A phenylalanine on a surface loop of TsaE lay at the heart of this site, surrounded by side chains from both halves of an antibody Fv. The target, from Bacteroidota, was the ATPase subunit of the tRNA threonylcarbamoyltransferase complex.

Target sequence: MNFRAPDLPAMEEVAKQLIDLLPDDGIIVVEGEMGAGKTTLITQLCAALGVEDKVSSPTFSLVNEYRTSDDDLIFHFDLYRLEDPEEALDFGIEEYFDQGARCFIEWADRLGSYLPETHYVISIEDQEGTRSITFTKNQ

Starting antibody: VH: QVQLQQPGTELVNPGASLKMSCKTSGYVISLVGQHWVKQTPGQGLEWIGAILSLVGLISYSQKFKGKATLTTDTSSSTAYMQLSSLTSEDSAVYYCARIQHEALAYWGQGTSVTVSS VL: QIVLTQSPSSLAVSVGEKVTLSCKSSQSLFIEKENGNSLAWYQQKSGRSPKLLLHWASNRASGVPDRFTGSGSGTDFTLTISSVKAEDLAVYYCQQLINETMTFGGGTKLEIK

The two are predicted to dock like this:
Amino acid sequence: MNFRAPDLPAMEEVAKQLIDLLPDDGIIVVEGEMGAGKTTLITQLCAALGVEDKVSSPTFSLVNEYRTSDDDLIFHFDLYRLEDPEEALDFGIEEYFDQGARCFIEWADRLGSYLPETHYVISIEDQEGTRSITFTKNQ
Amino acid sequence: QVQLQQPGTELVNPGASLKMSCKTSGYVISLVGQHWVKQTPGQGLEWIGAILSLVGLISYSQKFKGKATLTTDTSSSTAYMQLSSLTSEDSAVYYCARIQHEALAYWGQGTSVTVSS
Amino acid sequence: QIVLTQSPSSLAVSVGEKVTLSCKSSQSLFIEKENGNSLAWYQQKSGRSPKLLLHWASNRASGVPDRFTGSGSGTDFTLTISSVKAEDLAVYYCQQLINETMTFGGGTKLEIK
Repeated sequence: MNFRAPDLPAMEEVAKQLIDLLPDDGIIVVEGEMGAGKTTLITQLCAALGVEDKVSSPTFSLVNEYRTSDDDLIFHFDLYRLEDPEEALDFGIEEYFDQGARCFIEWADRLGSYLPETHYVISIEDQEGTRSITFTKNQ
Repeated sequence: QVQLQQPGTELVNPGASLKMSCKTSGYVISLVGQHWVKQTPGQGLEWIGAILSLVGLISYSQKFKGKATLTTDTSSSTAYMQLSSLTSEDSAVYYCARIQHEALAYWGQGTSVTVSS
Repeated sequence: QIVLTQSPSSLAVSVGEKVTLSCKSSQSLFIEKENGNSLAWYQQKSGRSPKLLLHWASNRASGVPDRFTGSGSGTDFTLTISSVKAEDLAVYYCQQLINETMTFGGGTKLEIK
């Protein structure tokens, strides 16, 4: 499915539509170039799920956690700094995947073959100020 | 649940080194920044530094470069701070803490270090 | 390094009074990419570890009562306690995190008359 968001209010509406397509838990890869709006979209997805905390890309950390209004867990990963995917698995990153939470993952290609095969992909691309957003399920 | 456990007290001689521990549970220590904070009696909080061990990122306050060394042992879920060349000015409470939301959301109970002759 | 200056250094108030604590930064704490100010507030009671009250200048941490509010932007920030309770006796610290370097303010000691 394809969406276009020329501004932040449009991004908010796209996020609401995407939440209706997503399961209650699982892995959601958010991909795009640096500055394309990945963290902004994740912020809007979290807001649509009832997260009241400020959502930001983790600084000096690879993961942040949030609670929805229904007390469900969300994990937000930013793997930009990850260079060796085997080290992440050796240190138990899977423990986050197994908690029945939604996991939003930026830079998931850094996991290589260790990214679980069952996941969703949201791609965001900046086209001269307008965001082009695509949603697919990877099986 | 997230917990950080520190030993309560350490008594050390001047000139010695001390390696103090921070045992963690409820998260994967290598994926989250581990911070260390000093508090001298009657004074405020001083940030020492932080380590994000999976990616080898270590940041120190300028004051503590060469004084403090941060490491982790992921297999035991333990963060360590070593202080070198101890003097009476190093007598303080030392906290370990975990970052979240650009703030230190979880704290250990602190280790009280006394440097005495 | 970024210097945080807190004022007053101490104050004493009666239960039920409104308290406003100041934290001023030597540099802007606004992060444009995040559209937010990287400032936190902590409460520390005697003999205990600091407790996070607020992050991102105005977001209350879980379990923090509504009487604690944060405001401000750029270099000027405030922590307001709308109706002080006896259990609010503590030292209050602000903290910034810019470019992976953290600093704390000097603290404000709140006493209850």

All structures and outcomes here came from computation, and none from experiment. Numbering runs sequentially along each chain. Antibody residues are marked VH or VL, and unmarked residues belong to TsaE.

At the start, VH CDR2 and VL CDR3 flanked that phenylalanine, Phe60. VH CDR1 lay across a hydrophobic patch including Leu62, Phe91 and Tyr96, while VH CDR3 faced the acidic Asp53 and Glu65. Each candidate was built on the best design so far, the template, and compared with it.

The first candidate combined VH p.Leu52Lys with VH p.Leu57Gln and was predicted to be strongly deleterious. Both leucines had rested against Phe60, with VH Leu52 also reaching Ser61 and Leu62. The altered antibody could not be placed reliably on the target, so its contacts were unknown. Putting charged and polar groups beside the aromatic ring probably spoiled its hydrophobic enclosure. The starting design remained the template.

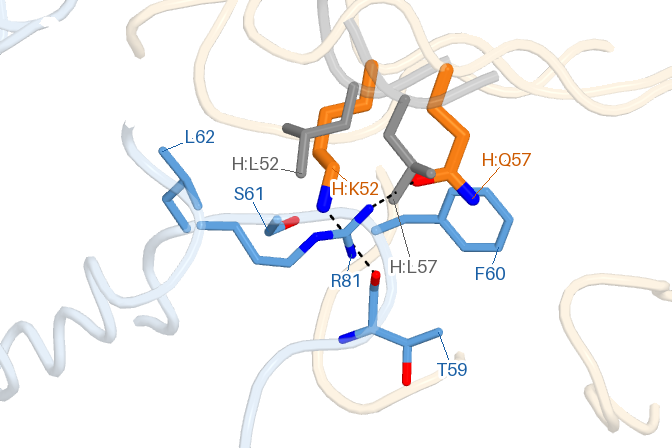
VH p.Leu52Lys and VH p.Leu57Gln near target Phe60, Ser61 and Leu62, with old side chains gray, new ones orange and target residues blue. The close-ups each come from a single predicted structure, whose polar contacts are dashed; only those that persist from model to model count as bonds in the text.

VH p.Tyr106Phe was predicted to be neutral. The tyrosine had formed a hydrogen bond with Glu65, whereas phenylalanine, lacking the hydroxyl, made no lasting contact. That bond apparently mattered little, perhaps because VH Arg98 already paired with the same carboxylate. The swap was not kept.

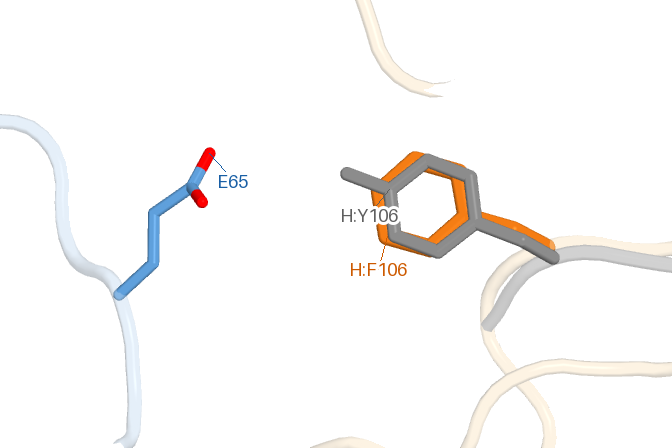
VH p.Tyr106Phe beside target Glu65.

Together, VH p.Leu54Ala and VH p.Gln100Asn came out ahead in the prediction and gave a new template. VH Leu54 had touched Leu62, Leu82, Glu87, Ala88 and Phe91, a surface that alanine only grazed. VH Asn100 preserved the glutamine's hydrogen bond to the Glu65 backbone and also settled against that residue. Nearby, VH Ser30 gained a bond to the Ala88 backbone, and VH Leu31 shifted from Ile93 and Tyr96 to Leu89. Smaller side chains may have let the loops sit more comfortably, but neither swap could be credited alone.

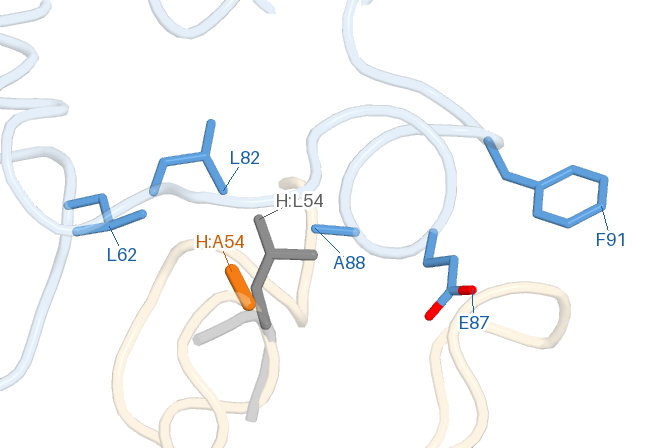
VH p.Leu54Ala among target Leu62, Leu82, Glu87, Ala88 and Phe91.

A candidate carrying VH p.Leu31Ser, VH p.Ile51Trp and VH p.His101Arg fell behind in the prediction and was dropped. Serine retained the main-chain bond with Leu62 and reached Phe91 and Tyr96, but gave up the leucine's packing against Leu62 and Leu89. Tryptophan, like isoleucine, scarcely met Phe60. Arginine kept the histidine's contacts and added a salt bridge to Asp53. Lost hydrophobic bulk or a poorly accommodated tryptophan could have outweighed that new charge pair.

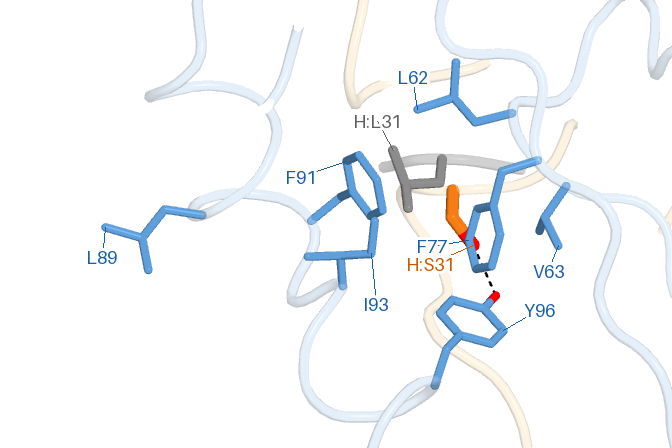
VH p.Leu31Ser with target Leu62, Leu89, Phe91 and Tyr96.

For VH p.Ser30Gly with VL p.Glu100Asp, the predicted effect was neutral, and the template stood. Glycine lost the serine's hold on Ala88, while VH Val28 and VH Leu31 picked up contacts with Phe91. Aspartate reproduced both roles of the glutamate, lying against Phe60 and forming a salt bridge with Arg81, so the shorter acid seemed to reach far enough.

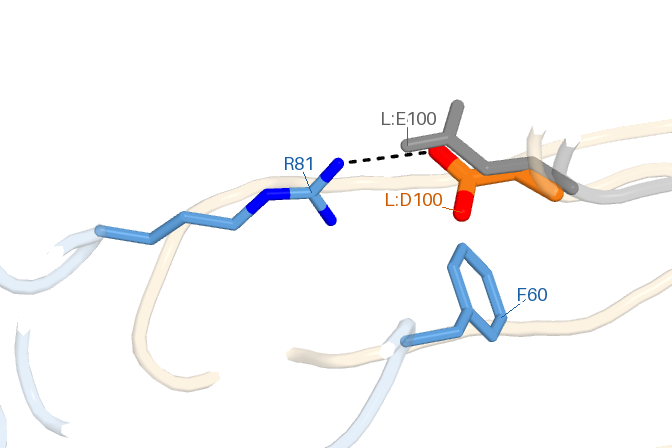
VL p.Glu100Asp next to target Phe60 and Arg81.

On its own, VH p.His101Gln was predicted to be beneficial and entered the template. Histidine had packed against Asn64 and Tyr66, with hydrogen bonds to Asn64 and the Glu65 backbone. Glutamine kept all of this and added packing and a hydrogen bond with Asp53, which VL His55 ceased to touch. Its flexible amide, able to donate a hydrogen bond to a carboxylate, plausibly suited this polar corner. Arginine had also reached Asp53, but two accompanying swaps had obscured its effect.

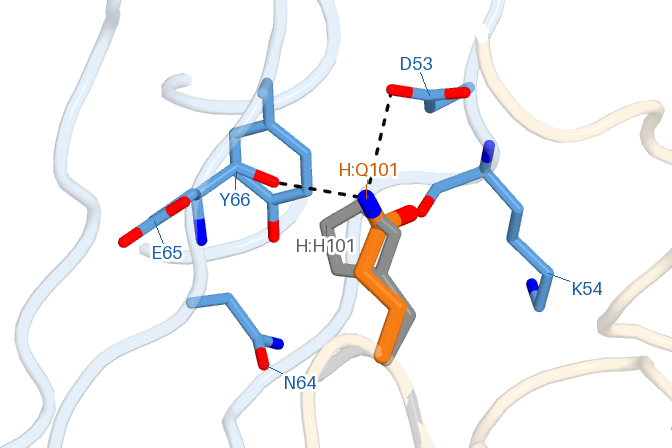
VH p.His101Gln facing target Asp53, Asn64, Glu65 and Tyr66.

Next came VH p.Ala105Asp with VL p.Glu100Phe, a pair that came out ahead in the prediction and was carried forward. Neither residue at VH position 105 made a persistent target contact. VL Phe100 surrendered the salt bridge to Arg81 but stayed against Phe60, which gained VH Glu102 and VL Leu97 as neighbors and lost VH Ala50. An aromatic ring may have been a better partner for Phe60 than an acid, although an indirect contribution from the aspartate remained possible.

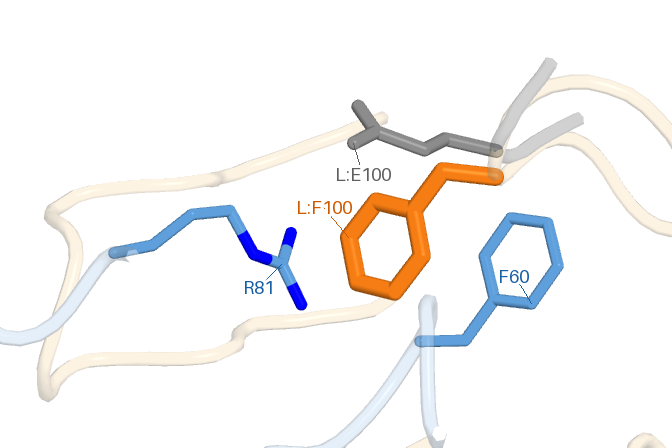
VL p.Glu100Phe next to target Phe60 and Arg81.

The swap VH p.Glu102Gly left the prediction about level and was set aside. Glutamate had bonded to Thr59 and leaned on Phe60, and glycine did neither. However, VH Gly33 recovered a main-chain bond with Phe60 that the previous candidate had lost, and VH His35 met the same residue. These gains may have offset the missing side chain.

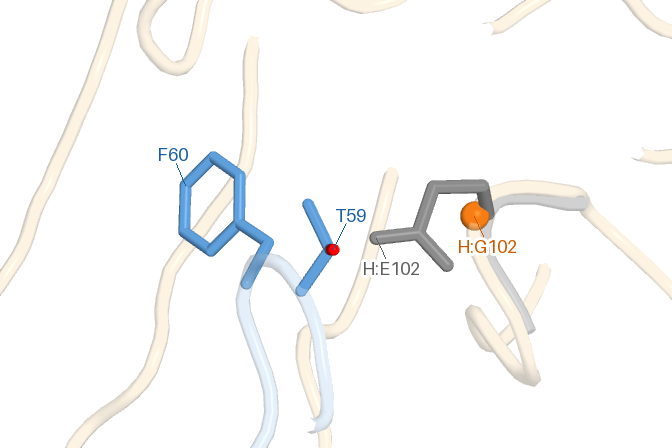
VH p.Glu102Gly near target Thr59 and Phe60.

VH p.Asn100Arg was predicted to be deleterious, so the asparagine stayed. Arginine maintained the bond to the Glu65 backbone and formed a salt bridge with Asp53, but no longer packed against Glu65. Its neighbor VH Gln101 lost both its packing against Asp53 and its backbone bond to Asn64. The long side chain seemed to compete for a spot that was already well served.

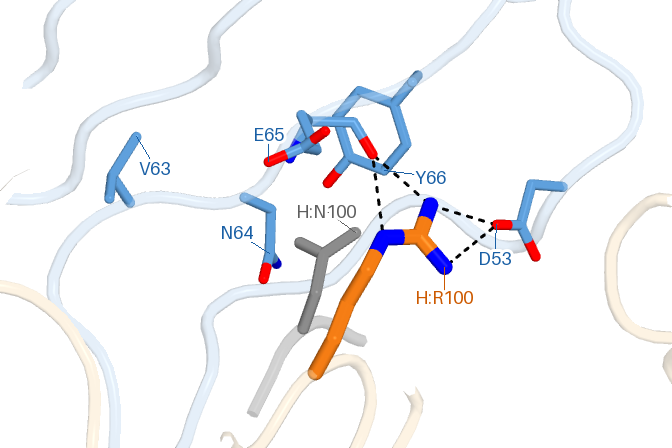
VH p.Asn100Arg with target Asp53, Asn64, Glu65 and Tyr66.

With VL p.Asn35Trp, the candidate was predicted to be neutral and was not adopted. Asparagine and tryptophan alike only brushed Lys54. At this edge of the interface, a large ring apparently found no surface to cover.

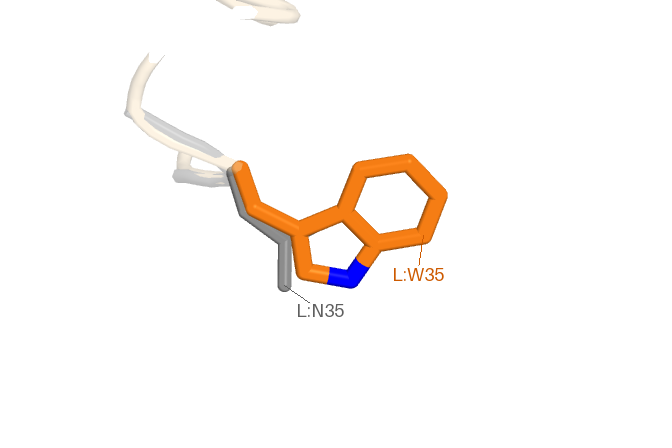
VL p.Asn35Trp, with no target residue close enough to be drawn.

Pairing VH p.Ser30Gly with VH p.Ile99Val made no appreciable difference to the prediction, and the template was unchanged. Valine packed against Phe60, which isoleucine had only skimmed. Glycine again gave up Ala88, while Phe91 gained VH Val28, VH Ser53 and VH Ala54 as partners and lost VH Ser75. The result looked like an exchange of contacts of similar worth.

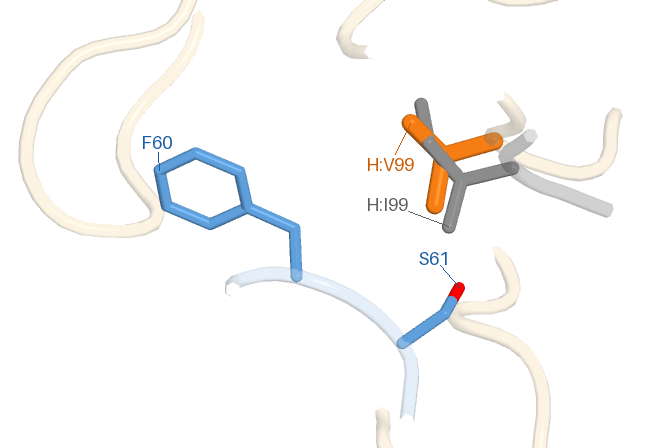
VH p.Ile99Val beside target Phe60 and Ser61.

The candidate with VH p.Gly26Met and VL p.Lys33Asn was also predicted to be neutral. Methionine stayed as marginal to Glu95 and Gln99 as glycine had been, and VL position 33 had no stable contact in either form. A salt bridge appeared between VL Glu34 and Lys54 without evident net benefit. Neither swap was retained.

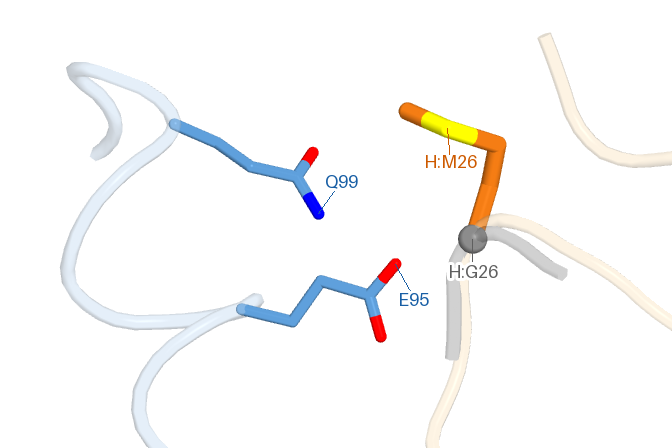
VH p.Gly26Met near target Glu95 and Gln99.

VH p.Leu31Met plus VH p.Asn100Asp came out behind in the prediction and was discarded. Methionine kept the leucine's contacts and extended to Phe77 and Ile93, while aspartate preserved the bond to the Glu65 backbone. The contacts alone did not explain the decline. One possibility was repulsion, since a neutral amide had become a carboxylate close to Glu65 and Asp53, though the more flexible methionine could also have carried a cost.

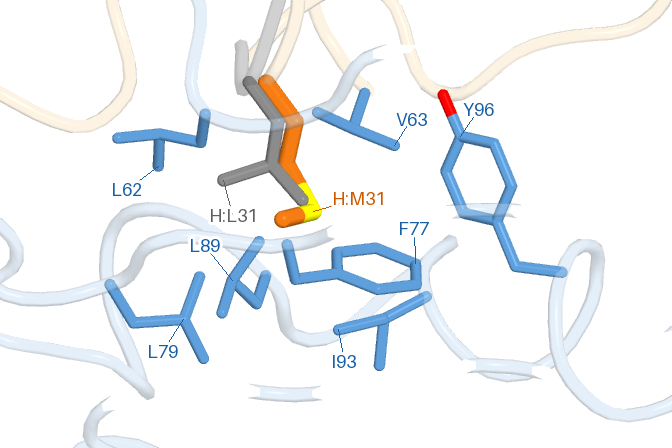
VH p.Leu31Met among target Leu62, Phe77, Leu89 and Ile93.

Combining VH p.Ser30Gly, VH p.Glu102Gly and VL p.Lys33Glu was predicted to be beneficial, and this candidate became the template. The glycines gave up hydrogen bonds to Ala88 and Thr59. In return, VH Val28 met Phe91, and the backbones of VH Leu31 and VH Gly33 bonded to Ser61 and Phe60, respectively, although VH Leu31 lost packing against Leu62 and Leu89. VL Glu33, like the lysine before it, held no regular contact. Each glycine had earlier appeared in neutral candidates, so the gain may have come from their combination, from a longer-range effect of the charge reversal, or from both.

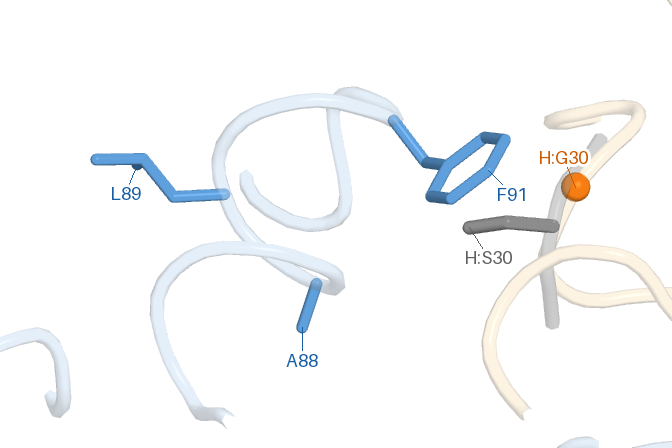
VH p.Ser30Gly beside target Ala88, Leu89 and Phe91.

When VH p.Ser53Met accompanied VH p.Asn100Tyr, the predicted effect was deleterious and the template was kept. Methionine lay against Phe91 as serine had. Tyrosine left Glu65 to bond with Asp53 and rest on Tyr66. VH Gln101 lost its hold on Asp53 and its backbone bond to Asn64, turning to Lys54 and Ser56 instead. As with arginine, a large residue at VH position 100 appeared to displace its neighbor, though here its effect was not isolated.

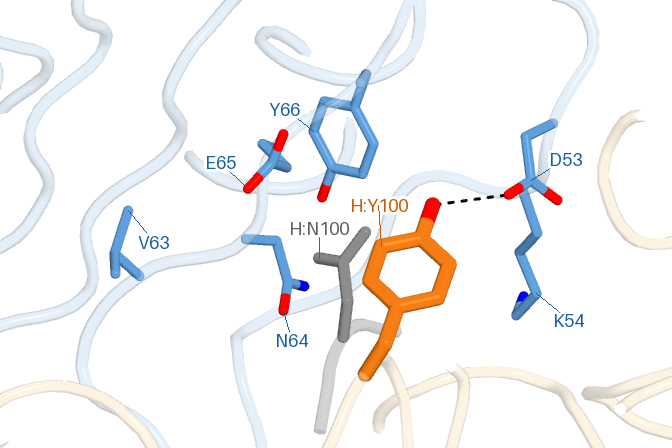
VH p.Asn100Tyr with target Asp53, Lys54, Asn64, Glu65 and Tyr66.

The reversion VH p.Gly30Ser, made with VH p.Leu57Phe, came out behind in the prediction and was not taken up. Serine restored the bond to Ala88 and VH Leu31 returned to Leu62 and Leu89, but VH Val28 lost Phe91 and Glu95. Phenylalanine contacted Phe60, as leucine had. Either the shift in VH CDR1 or a poorer fit of the larger ring could have been responsible.

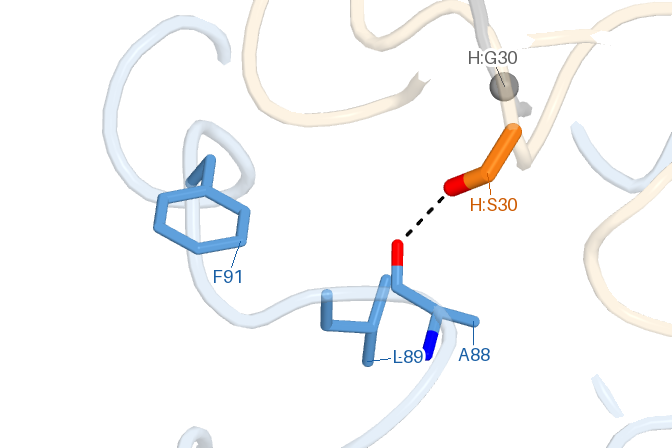
VH p.Gly30Ser beside target Ala88, Leu89 and Phe91.

The best design overall therefore carried p.Ser30Gly, p.Leu54Ala, p.Gln100Asn, p.His101Gln, p.Glu102Gly and p.Ala105Asp in VH, with p.Lys33Glu and p.Glu100Phe in VL. It came out far ahead of the starting antibody in the prediction, and its interface was modelled with confidence.

Final antibody: VH: QVQLQQPGTELVNPGASLKMSCKTSGYVIGLVGQHWVKQTPGQGLEWIGAILSAVGLISYSQKFKGKATLTTDTSSSTAYMQLSSLTSEDSAVYYCARINQGALDYWGQGTSVTVSS VL: QIVLTQSPSSLAVSVGEKVTLSCKSSQSLFIEEENGNSLAWYQQKSGRSPKLLLHWASNRASGVPDRFTGSGSGTDFTLTISSVKAEDLAVYYCQQLINFTMTFGGGTKLEIK

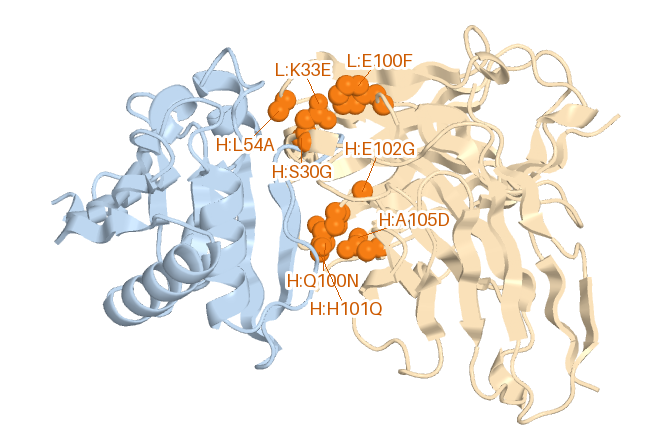
The whole final complex, with the target pale blue, the antibody pale orange and side chains that differ from the start as orange spheres.

Against this target, the predictions favored a largely hydrophobic enclosure for Phe60, with leucines at VH positions 52 and 57 and phenylalanine at VL position 100. Main-chain bonds from VH Leu31 and VH Gly33 secured the stretch from Phe60 to Leu62. Over the patch from Phe91 to Tyr96, the preferred design combined aliphatic VH Val28 and VH Leu31 with small residues at VH positions 30 and 54, although those small residues were only tested alongside other swaps.

Near Asp53 and Glu65, the predictions favored neutral amides alongside the existing VH Arg98 salt bridge: a compact asparagine at VH position 100 and a glutamine at VH position 101, the only swap predicted to help on its own. They argued against making both leucines beside Phe60 polar, and against bulky or charged residues at VH position 100. Added bulk at the rim brought no predicted gain, and a new salt bridge was no guarantee of one, particularly when it came at the expense of a neighbor's contacts.